Sequence edits to a minibinder against Platynereis dumerilii extracellular globin

An arginine surrounded by small alanine side chains marked the site on the extracellular globin of the annelid Platynereis dumerilii, on a mostly helical surface of mixed polar and nonpolar character. The binder was a helical protein of 83 residues. All structures and outcomes below came from a structure prediction model, not from measurement, and real binding may differ.

Target sequence: MNGITVFLILAMASASLADDCTQLDMIKVKHQWAEVYGVESNRQEFGLAVFKRFFVIHPDRSLFVNVHGDNVYSPEFQAHVARVLAGVDILISSMDQEAIFKAAQKHYADFHKSKFGEVPLVEFGTAMRDVLPKYVGLRNYDNDSWSRCYAYITSKVE

Starting binder sequence: SRRARDESMRRVLLAFADEAEAAARLGDPDLVESTLELLEKVFAITREQGSRFAPVRRSMIAAYRRDGVLSKDEIRRLKREAL

The predicted pose of the binder on its target:
């Protein structure tokens, strides 16, 4: 088995993931997200939990120096968390509104590329999916739908 | 349905209100400019879809002005796309 064969299989799987966020997946993700983000008292706690988990997975905090990423309880970092969640909310809310979604998706990809270069979006997605079940409920959380739609949301960033 | 699609669009427009507020709180001029550029595109897109979203766009501009989230020049810039 050679590297060319493995590469082609991975490329096909990657393309399939980008195309597999179905209308049903979008409905599930939007509904479950509303249970997290639509409850204002949950936003700060959820966002903090996601970033705490993210920093376990991705310990290099150099991207967050300007928002005091060494202290996740700082006002600056909490403002950054709110900004990140607002961006996630825009992308989830607009997934089924193609013109808006594509404009937002490209905008965030261009902004991240110009400011940060490579952003650890895979690790962030993992952190978010690790935390979501606590807020959505273990019985309700649909990891496959979230994985497919996260890949769709971030497909332009790479 | 049209009603569901319109409600989804209103929800999307309200999500941008949260982003603009968050960007202003960080005090980063590049983030504020980035947010304005996206808002202008989204306002133009919703304007092309019909007049029914104009009240939401006006309400967002009024809230930004009231809360001091955006400067007078930034508000004027958004009005060009909203109205």
């Amino acid at each position: 088995m050679n590297g060319i064969t493995v590469f082609l299989i991975l490329a096909m799987a990657s393309a399939s993931l980008a195309d597999d966020c179905t209308q049903l997946d979008m409905i599930k993700v939007k509904h479950q997200w509303a249970e997290v983000y639509g409850v204002e008292s949950n936003r700060q706690e959820f966002g903090l939990a996601v970033f705490k988990r993210f920093f376990v997975i991705h310990p290099d905090r150099s991207l967050f120096v300007n928002v005091h990423g060494d202290n996740v309880y700082s006002p600056e970092f909490q403002a950054h968390v709110a900004r990140v969640l607002a961006g996630v909310d825009i992308l989830i809310s607009s997934m089924d509104q193609e013109a808006i979604f594509k404009a937002a998706q490209k905008h965030y990809a261009d902004f991240h590329k110009s400011k940060f270069g490579e952003v650890p979006l895979v690790e962030f997605g993992t952190a978010m999916r690790d935390v979501l079940p606590k807020y959505v409920g273990l019985r309700n959380y649909d990891n496959d739908s979230w994985s497919r739609c996260y890949a769709y949301i971030t497909s332009k960033v790479e | 349905s049209r009603r569901a699609r319109d409600e989804s669009m209103r929800r999307v427009l309200l999500a941008f209100a949260d982003e603009a507020e968050a960007a202003a709180r960080l005090g980063d001029p590049d983030l504020v400019e980035s947010t304005l550029e996206l808002l202008e595109k989204v306002f133009a897109i919703t304007r092309e879809q019909g007049s029914r979203f104009a009240p939401v766009r006006r309400s967002m501009i009024a809230a930004y002005r009231r809360d001091g989230v955006l400067s007078k020049d930034e508000i004027r810039r958004l009005k060009r796309e909203a109205l």

In the starting design, binder helix 1 ran from target Q97 past I90 to R83 and A79, while helix 2 lay along target I100, H107 and F111. Each variant was built from and compared with the baseline, the best design up to that point. All edits were made in the binder.

1. For L26N+L38V, the model expected binding to fall. Binder L26 had rested against target A79, H80 and R83, whereas the polar asparagine made no lasting contact. L38 had reached target A104, H107 and Y108, but the shorter valine met only H107. Binder D18 also lost its links to target Y37 and R43. Reduced nonpolar contact was a likely cause, although the share of each edit was unknown.

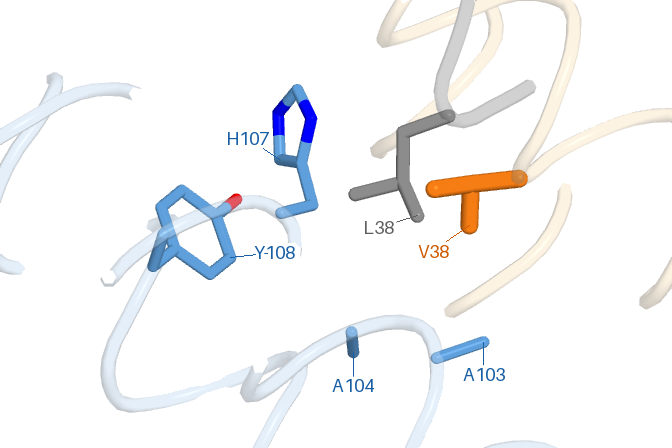
L38V is shown near target A103, A104, H107 and Y108, with the old side chain in gray, the new one in orange and target residues in blue. Each close-up shows one of several predicted models, with close polar atoms joined by dashes; the description keeps to bonds found in a majority of the models.

2. The predicted binding outcome for D18Q+A22E, relative to the baseline, was a loss. Binder D18 had formed a hydrogen bond with target Y37 and a salt bridge with R43, and neutral glutamine kept neither. Glutamate at 22 only grazed target A82 and R83, where alanine had sat closely. The salt bridges from binder R11 to target D89 and from binder E19 to target R83 also disappeared. Relieving the like-charge pairing of D18 with target D89 apparently did not compensate.

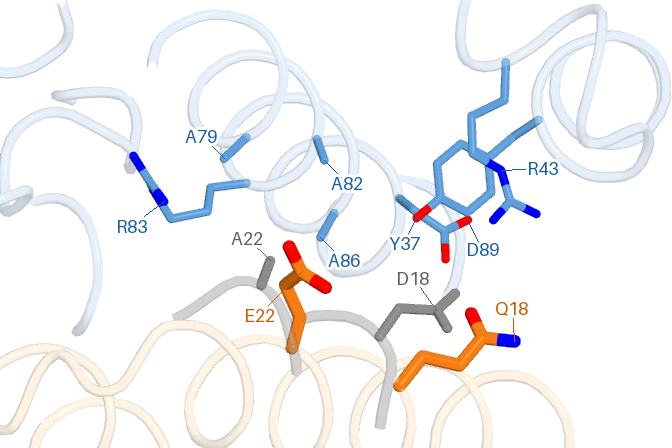
D18Q+A22E is shown with target Y37, R43, A82, R83 and D89.

3. The E19W+D30E variant was set against the baseline, and its predicted binding was about the same. Tryptophan gave up the salt bridge to target R83 and the hydrogen bond to Y108, but lay against both residues as well as A86 and I90. Its broad ring may have made up for the lost polar bonds. E30 preserved the salt bridge to target K115. The baseline was retained.

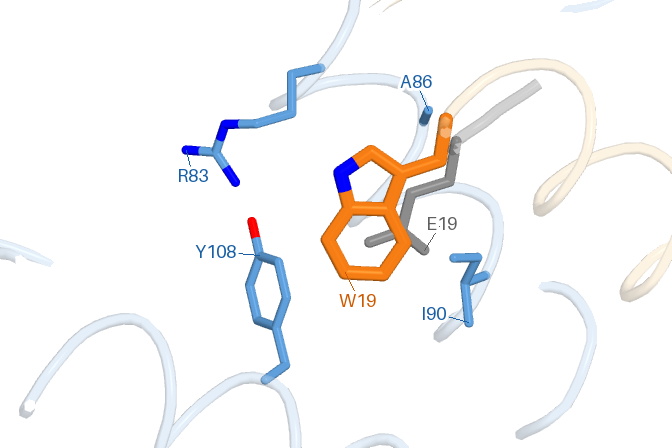
E19W is shown with target R83, A86, I90 and Y108.

4. For E37R, the model expected binding to hold, and the edit was not kept. Both the old and new side chains merely brushed target H107. Tolerance of a charge reversal suggested that binder position 37 was peripheral to the interface.

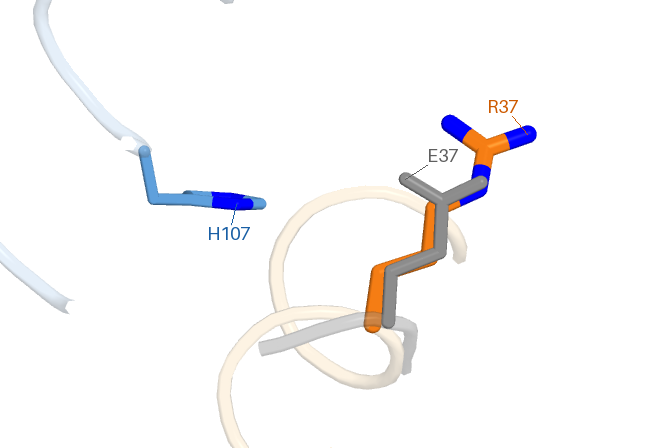
E37R is shown beside target H107.

5. With the baseline as the point of comparison, the predicted outcome for E19K+E37K was a loss. K19 hydrogen-bonded to the backbone of target R83, but replaced a salt bridge with a pairing of positive charges and lost the hydrogen bond to target Y108. K37 made no persistent contact. Since a positive charge at 37 had been tolerated in variant 4, position 19 was the likelier cause.

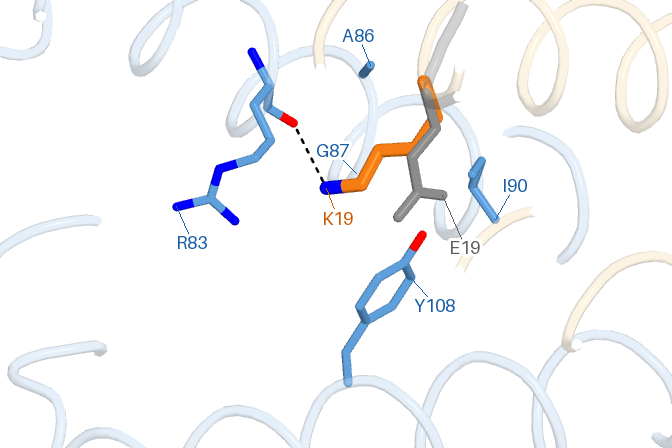
E19K is shown with target R83, A86, G87, I90 and Y108.

6. The V69I variant was set against the baseline, and its predicted binding was far superior. Position 69 lay in a binder loop, where neither valine nor isoleucine held a contact with the target, so the interface did not explain the result. The extra carbon may have improved packing within the binder. V69I was carried forward in the new baseline.

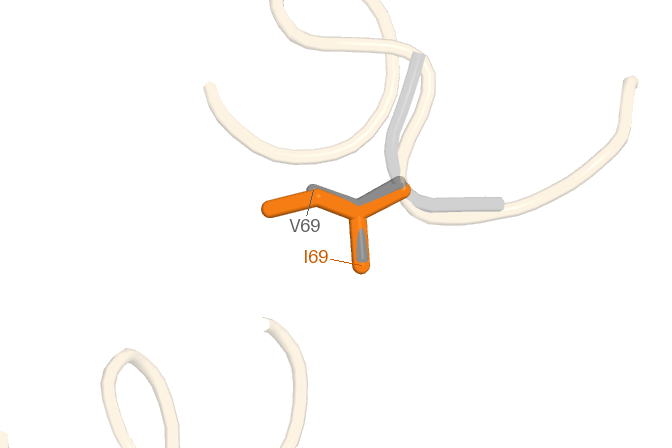
V69I is shown with no target residue near enough to be drawn.

7. For R5E+A22V, the model expected binding to fall sharply. Position 5 kept its backbone hydrogen bond to target Q97. Valine at 22 still met target A82 but no longer R83, and the links from binder R11 to target D89 and from binder D18 to target Y37 were lost. The branched side chain may have been too bulky for this close approach of helices, though the charge reversal at 5 could also have contributed.

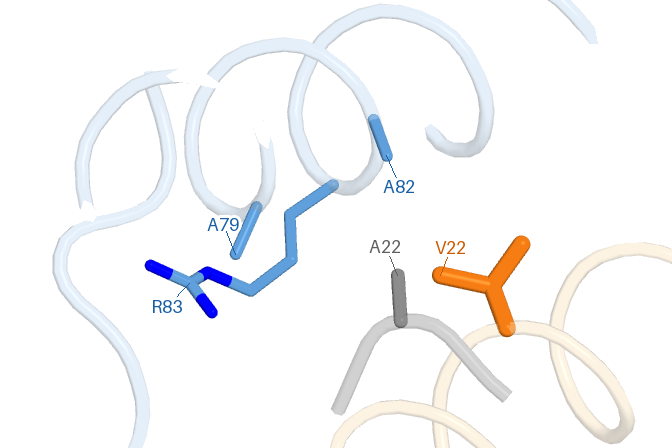
A22V is shown with target A79, A82 and R83.

8. The predicted outcome for S8T+F16E was a loss against the baseline. Threonine exchanged the serine's hydrogen bond to target K30 for contact with Q97. E16 still touched target I90, but put a charge where an aromatic ring had met that nonpolar side chain. This mismatch was a plausible cause, although it was not tested alone.

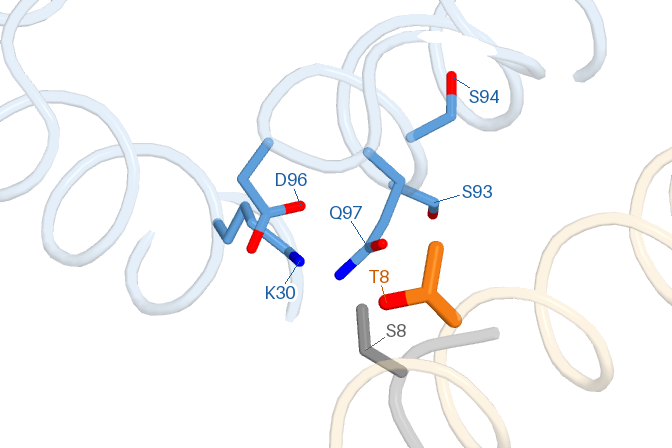
S8T is shown with target K30, S93, S94, D96 and Q97.

9. Set against the baseline, the R11V+L26I variant was far inferior in predicted binding. Binder R11 had supplied a salt bridge to target D89 and a hydrogen bond to S93, and the short, nonpolar valine offered no replacement. Isoleucine at 26 kept target A79 and R83 but lost H80, perhaps because it branches closer to the backbone than leucine. Either change could have driven the decline.

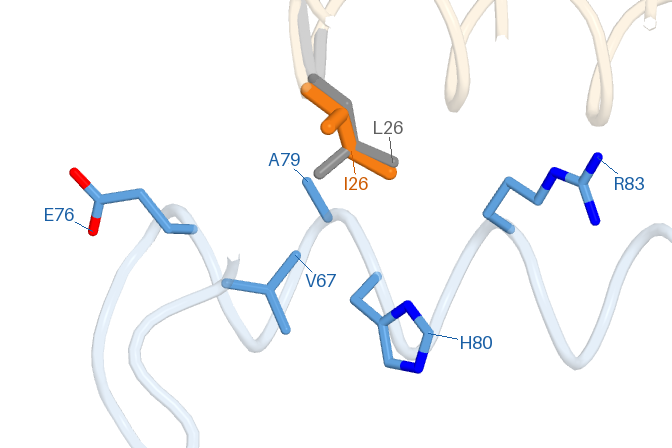
L26I is shown with target E76, A79, H80 and R83.

10. For R11L+E19L, the model expected binding to drop. L11 met target A34 instead of bonding to D89 and S93. L19 lay against target R83 and A86, without the glutamate's salt bridge or its contacts with I90 and Y108. New contacts from binder S8 and A15 apparently did not offset the missing polar bonds.

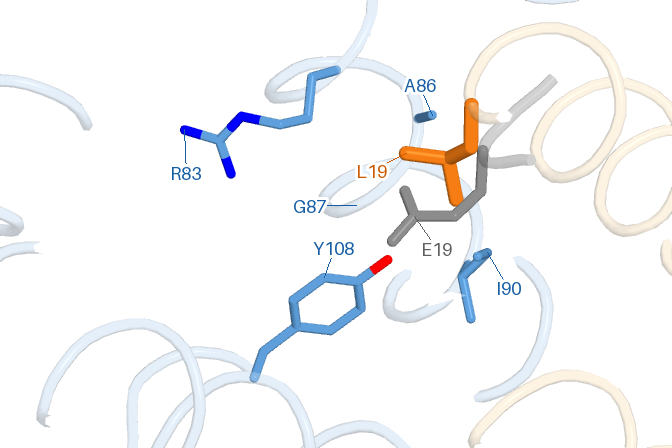
E19L is shown with target R83, A86, G87, I90 and Y108.

11. The predicted outcome for M9F+A15G, compared with the baseline, was a gain. Binder M9 had touched target Q97 and I100, and A15 had touched target I90, yet both replacements made only glancing contact. Binder K41 acquired a hydrogen bond to target H107, while R5 and S8 lost theirs to target Q97 and K30. These changes did not clearly explain the gain, though glycine may have let helix 1 settle differently. Both edits were carried forward, with neither credited alone.

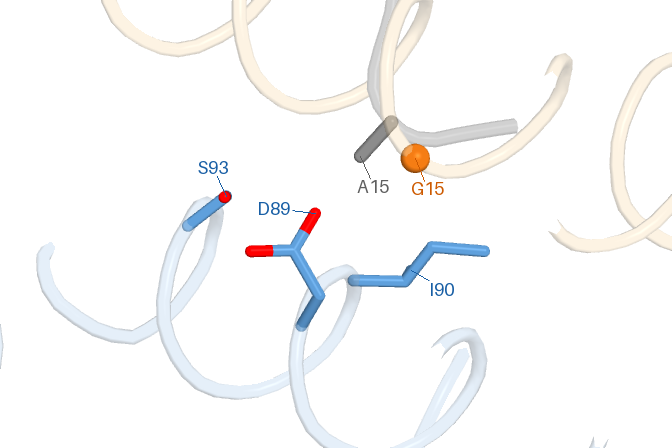
A15G is shown with target D89, I90 and S93.

12. The L38F variant was compared with the new baseline, and its predicted binding was inferior. Phenylalanine kept the leucine's contacts with target A104, H107 and Y108 and added I90 and A103. However, binder S34, one helical turn away, lost its hydrogen bonds to target H107 and its contact with F111. The larger ring probably displaced this part of helix 2.

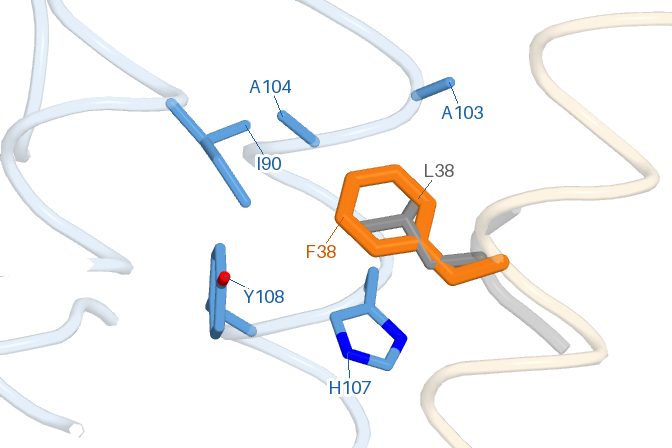
L38F is shown with target I90, A103, A104, H107 and Y108.

13. For A22G, the model expected binding to fall steeply. The alanine methyl group had fitted against target A82 and R83, whereas glycine only skimmed A79 and R83. Binder K41 also lost its hydrogen bond to target H107. Removing the methyl probably left a gap and may have destabilized the helix. Together with the glutamate and valine variants, this suggested a space sized for alanine.

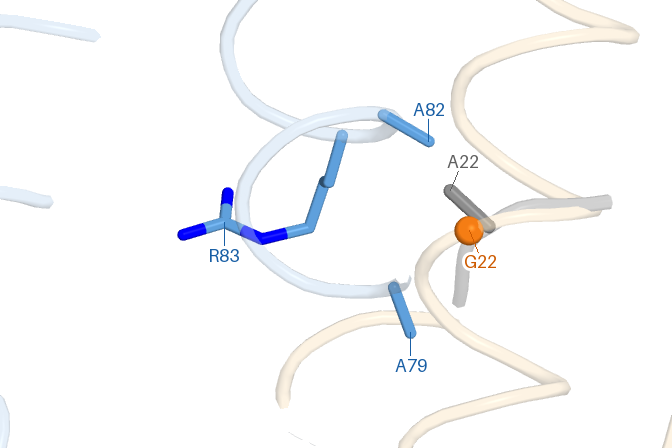
A22G is shown with target A79, A82 and R83.

14. The predicted outcome for R11S+L38F was a loss relative to the baseline. In this baseline, binder R11 was only marginally in contact with target D89 and S93, as was the serine that replaced it. F38 again broadened its own contacts while binder S34 lost its backbone hydrogen bond to target H107 and its contact with F111. The resemblance to variant 12 suggested that L38F was sufficient to explain the decline.

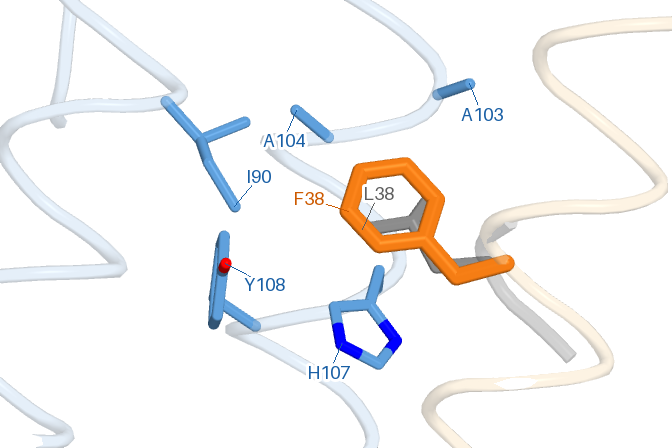
L38F, from the R11S+L38F variant, is shown with target I90, A103, A104, H107 and Y108.

15. Set against the baseline, the E19A+K41E variant had inferior predicted binding. Binder E19 had contacted target I90 and hydrogen-bonded to Y108, while alanine scarcely reached A86 and I90. E41 touched target A103 in place of the lysine's hydrogen bond to H107. Each edit thus removed a hydrogen bond, and their effects could not be separated.

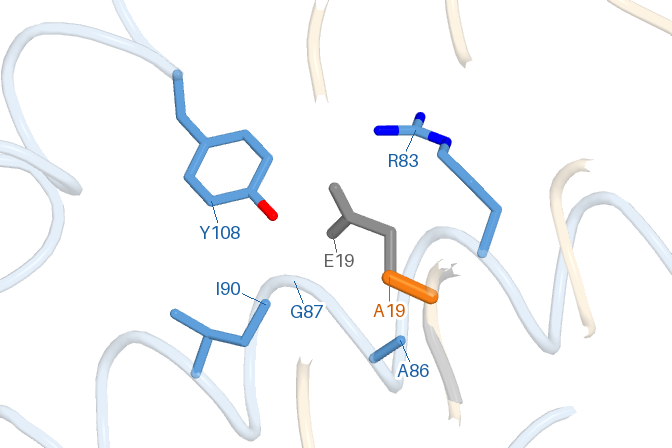
E19A is shown with target R83, A86, I90 and Y108.

16. For V12M+R57Y, the model expected binding to rise. Methionine kept the valine's contacts with target S93 and S94 and extended to I100, although binder V42 lost contact with that residue and binder K41 lost its bond to target H107. Position 57, in helix 3, had no stable target contact before or after. The longer nonpolar reach of M12 was a plausible explanation, but an effect of Y57 on the fold remained possible. Both edits entered the baseline.

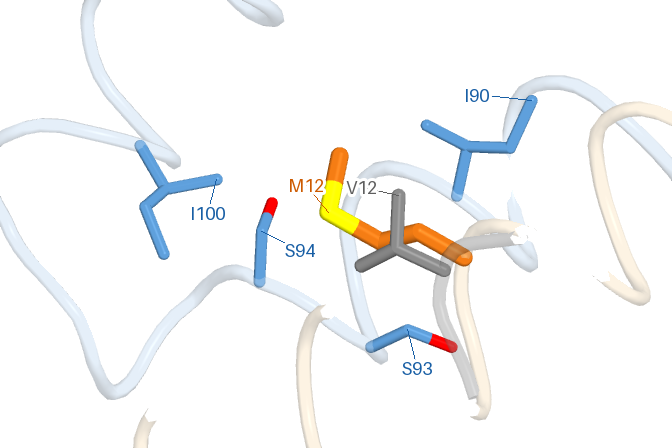
V12M is shown with target I90, S93, S94 and I100.

17. The predicted outcome for E19A+L26F, measured against the baseline, was a loss. Alanine gave up the salt bridge to target R83 and the hydrogen bond to Y108. F26 shifted toward target P75 and E76, keeping A79 but leaving H80 and R83. New backbone hydrogen bonds between binder A22 and R25 and target R83 apparently did not compensate.

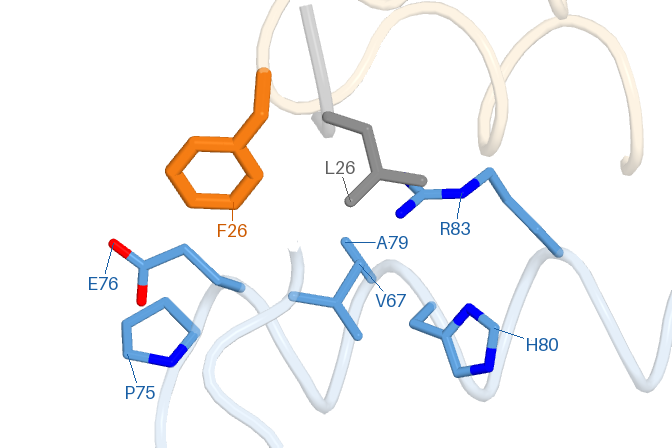
L26F is shown with target P75, E76, A79, H80 and R83.

The best design overall was variant 16, which carried M9F+V12M+A15G+R57Y+V69I. Its predicted binding was far better than that of the starting design, and its interface was modelled with confidence.

Final binder sequence: SRRARDESFRRMLLGFADEAEAAARLGDPDLVESTLELLEKVFAITREQGSRFAPVYRSMIAAYRRDGILSKDEIRRLKREAL

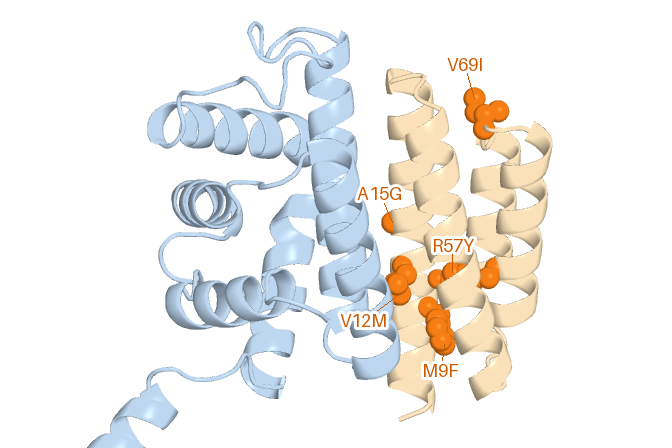
The final complex is shown with the target in pale blue, the binder in pale orange and the side chains that differ from the start as orange spheres.

The predictions favored a close fit around target R83 and H107. Alanine suited binder position 22, against target A82 and R83, and leucine suited both 26, against target A79, H80 and R83, and 38, against target A104, H107 and Y108. Position 19 appeared to need either glutamate, bonding to target R83 and Y108, or a broad ring such as tryptophan covering them. The best design also retained D18 for target Y37 and R43, D30 for target K115, S34 for target H107 and F16 for target I90. Arginine remained at 11, although its bonds did not persist. The favored combinations placed F9 and M12 near target I100, with G15 and Y57, and the large predicted gain from I69 showed that positions outside the interface also deserved attention.

The clearest edits to avoid, each tested alone, were glycine at 22 and phenylalanine at 38. On the weaker evidence of paired edits, the predictions also disfavored larger residues at 22, valine at 38, replacement of R11, D18 or L26, a charge at 16, and lysine, leucine or alanine at 19.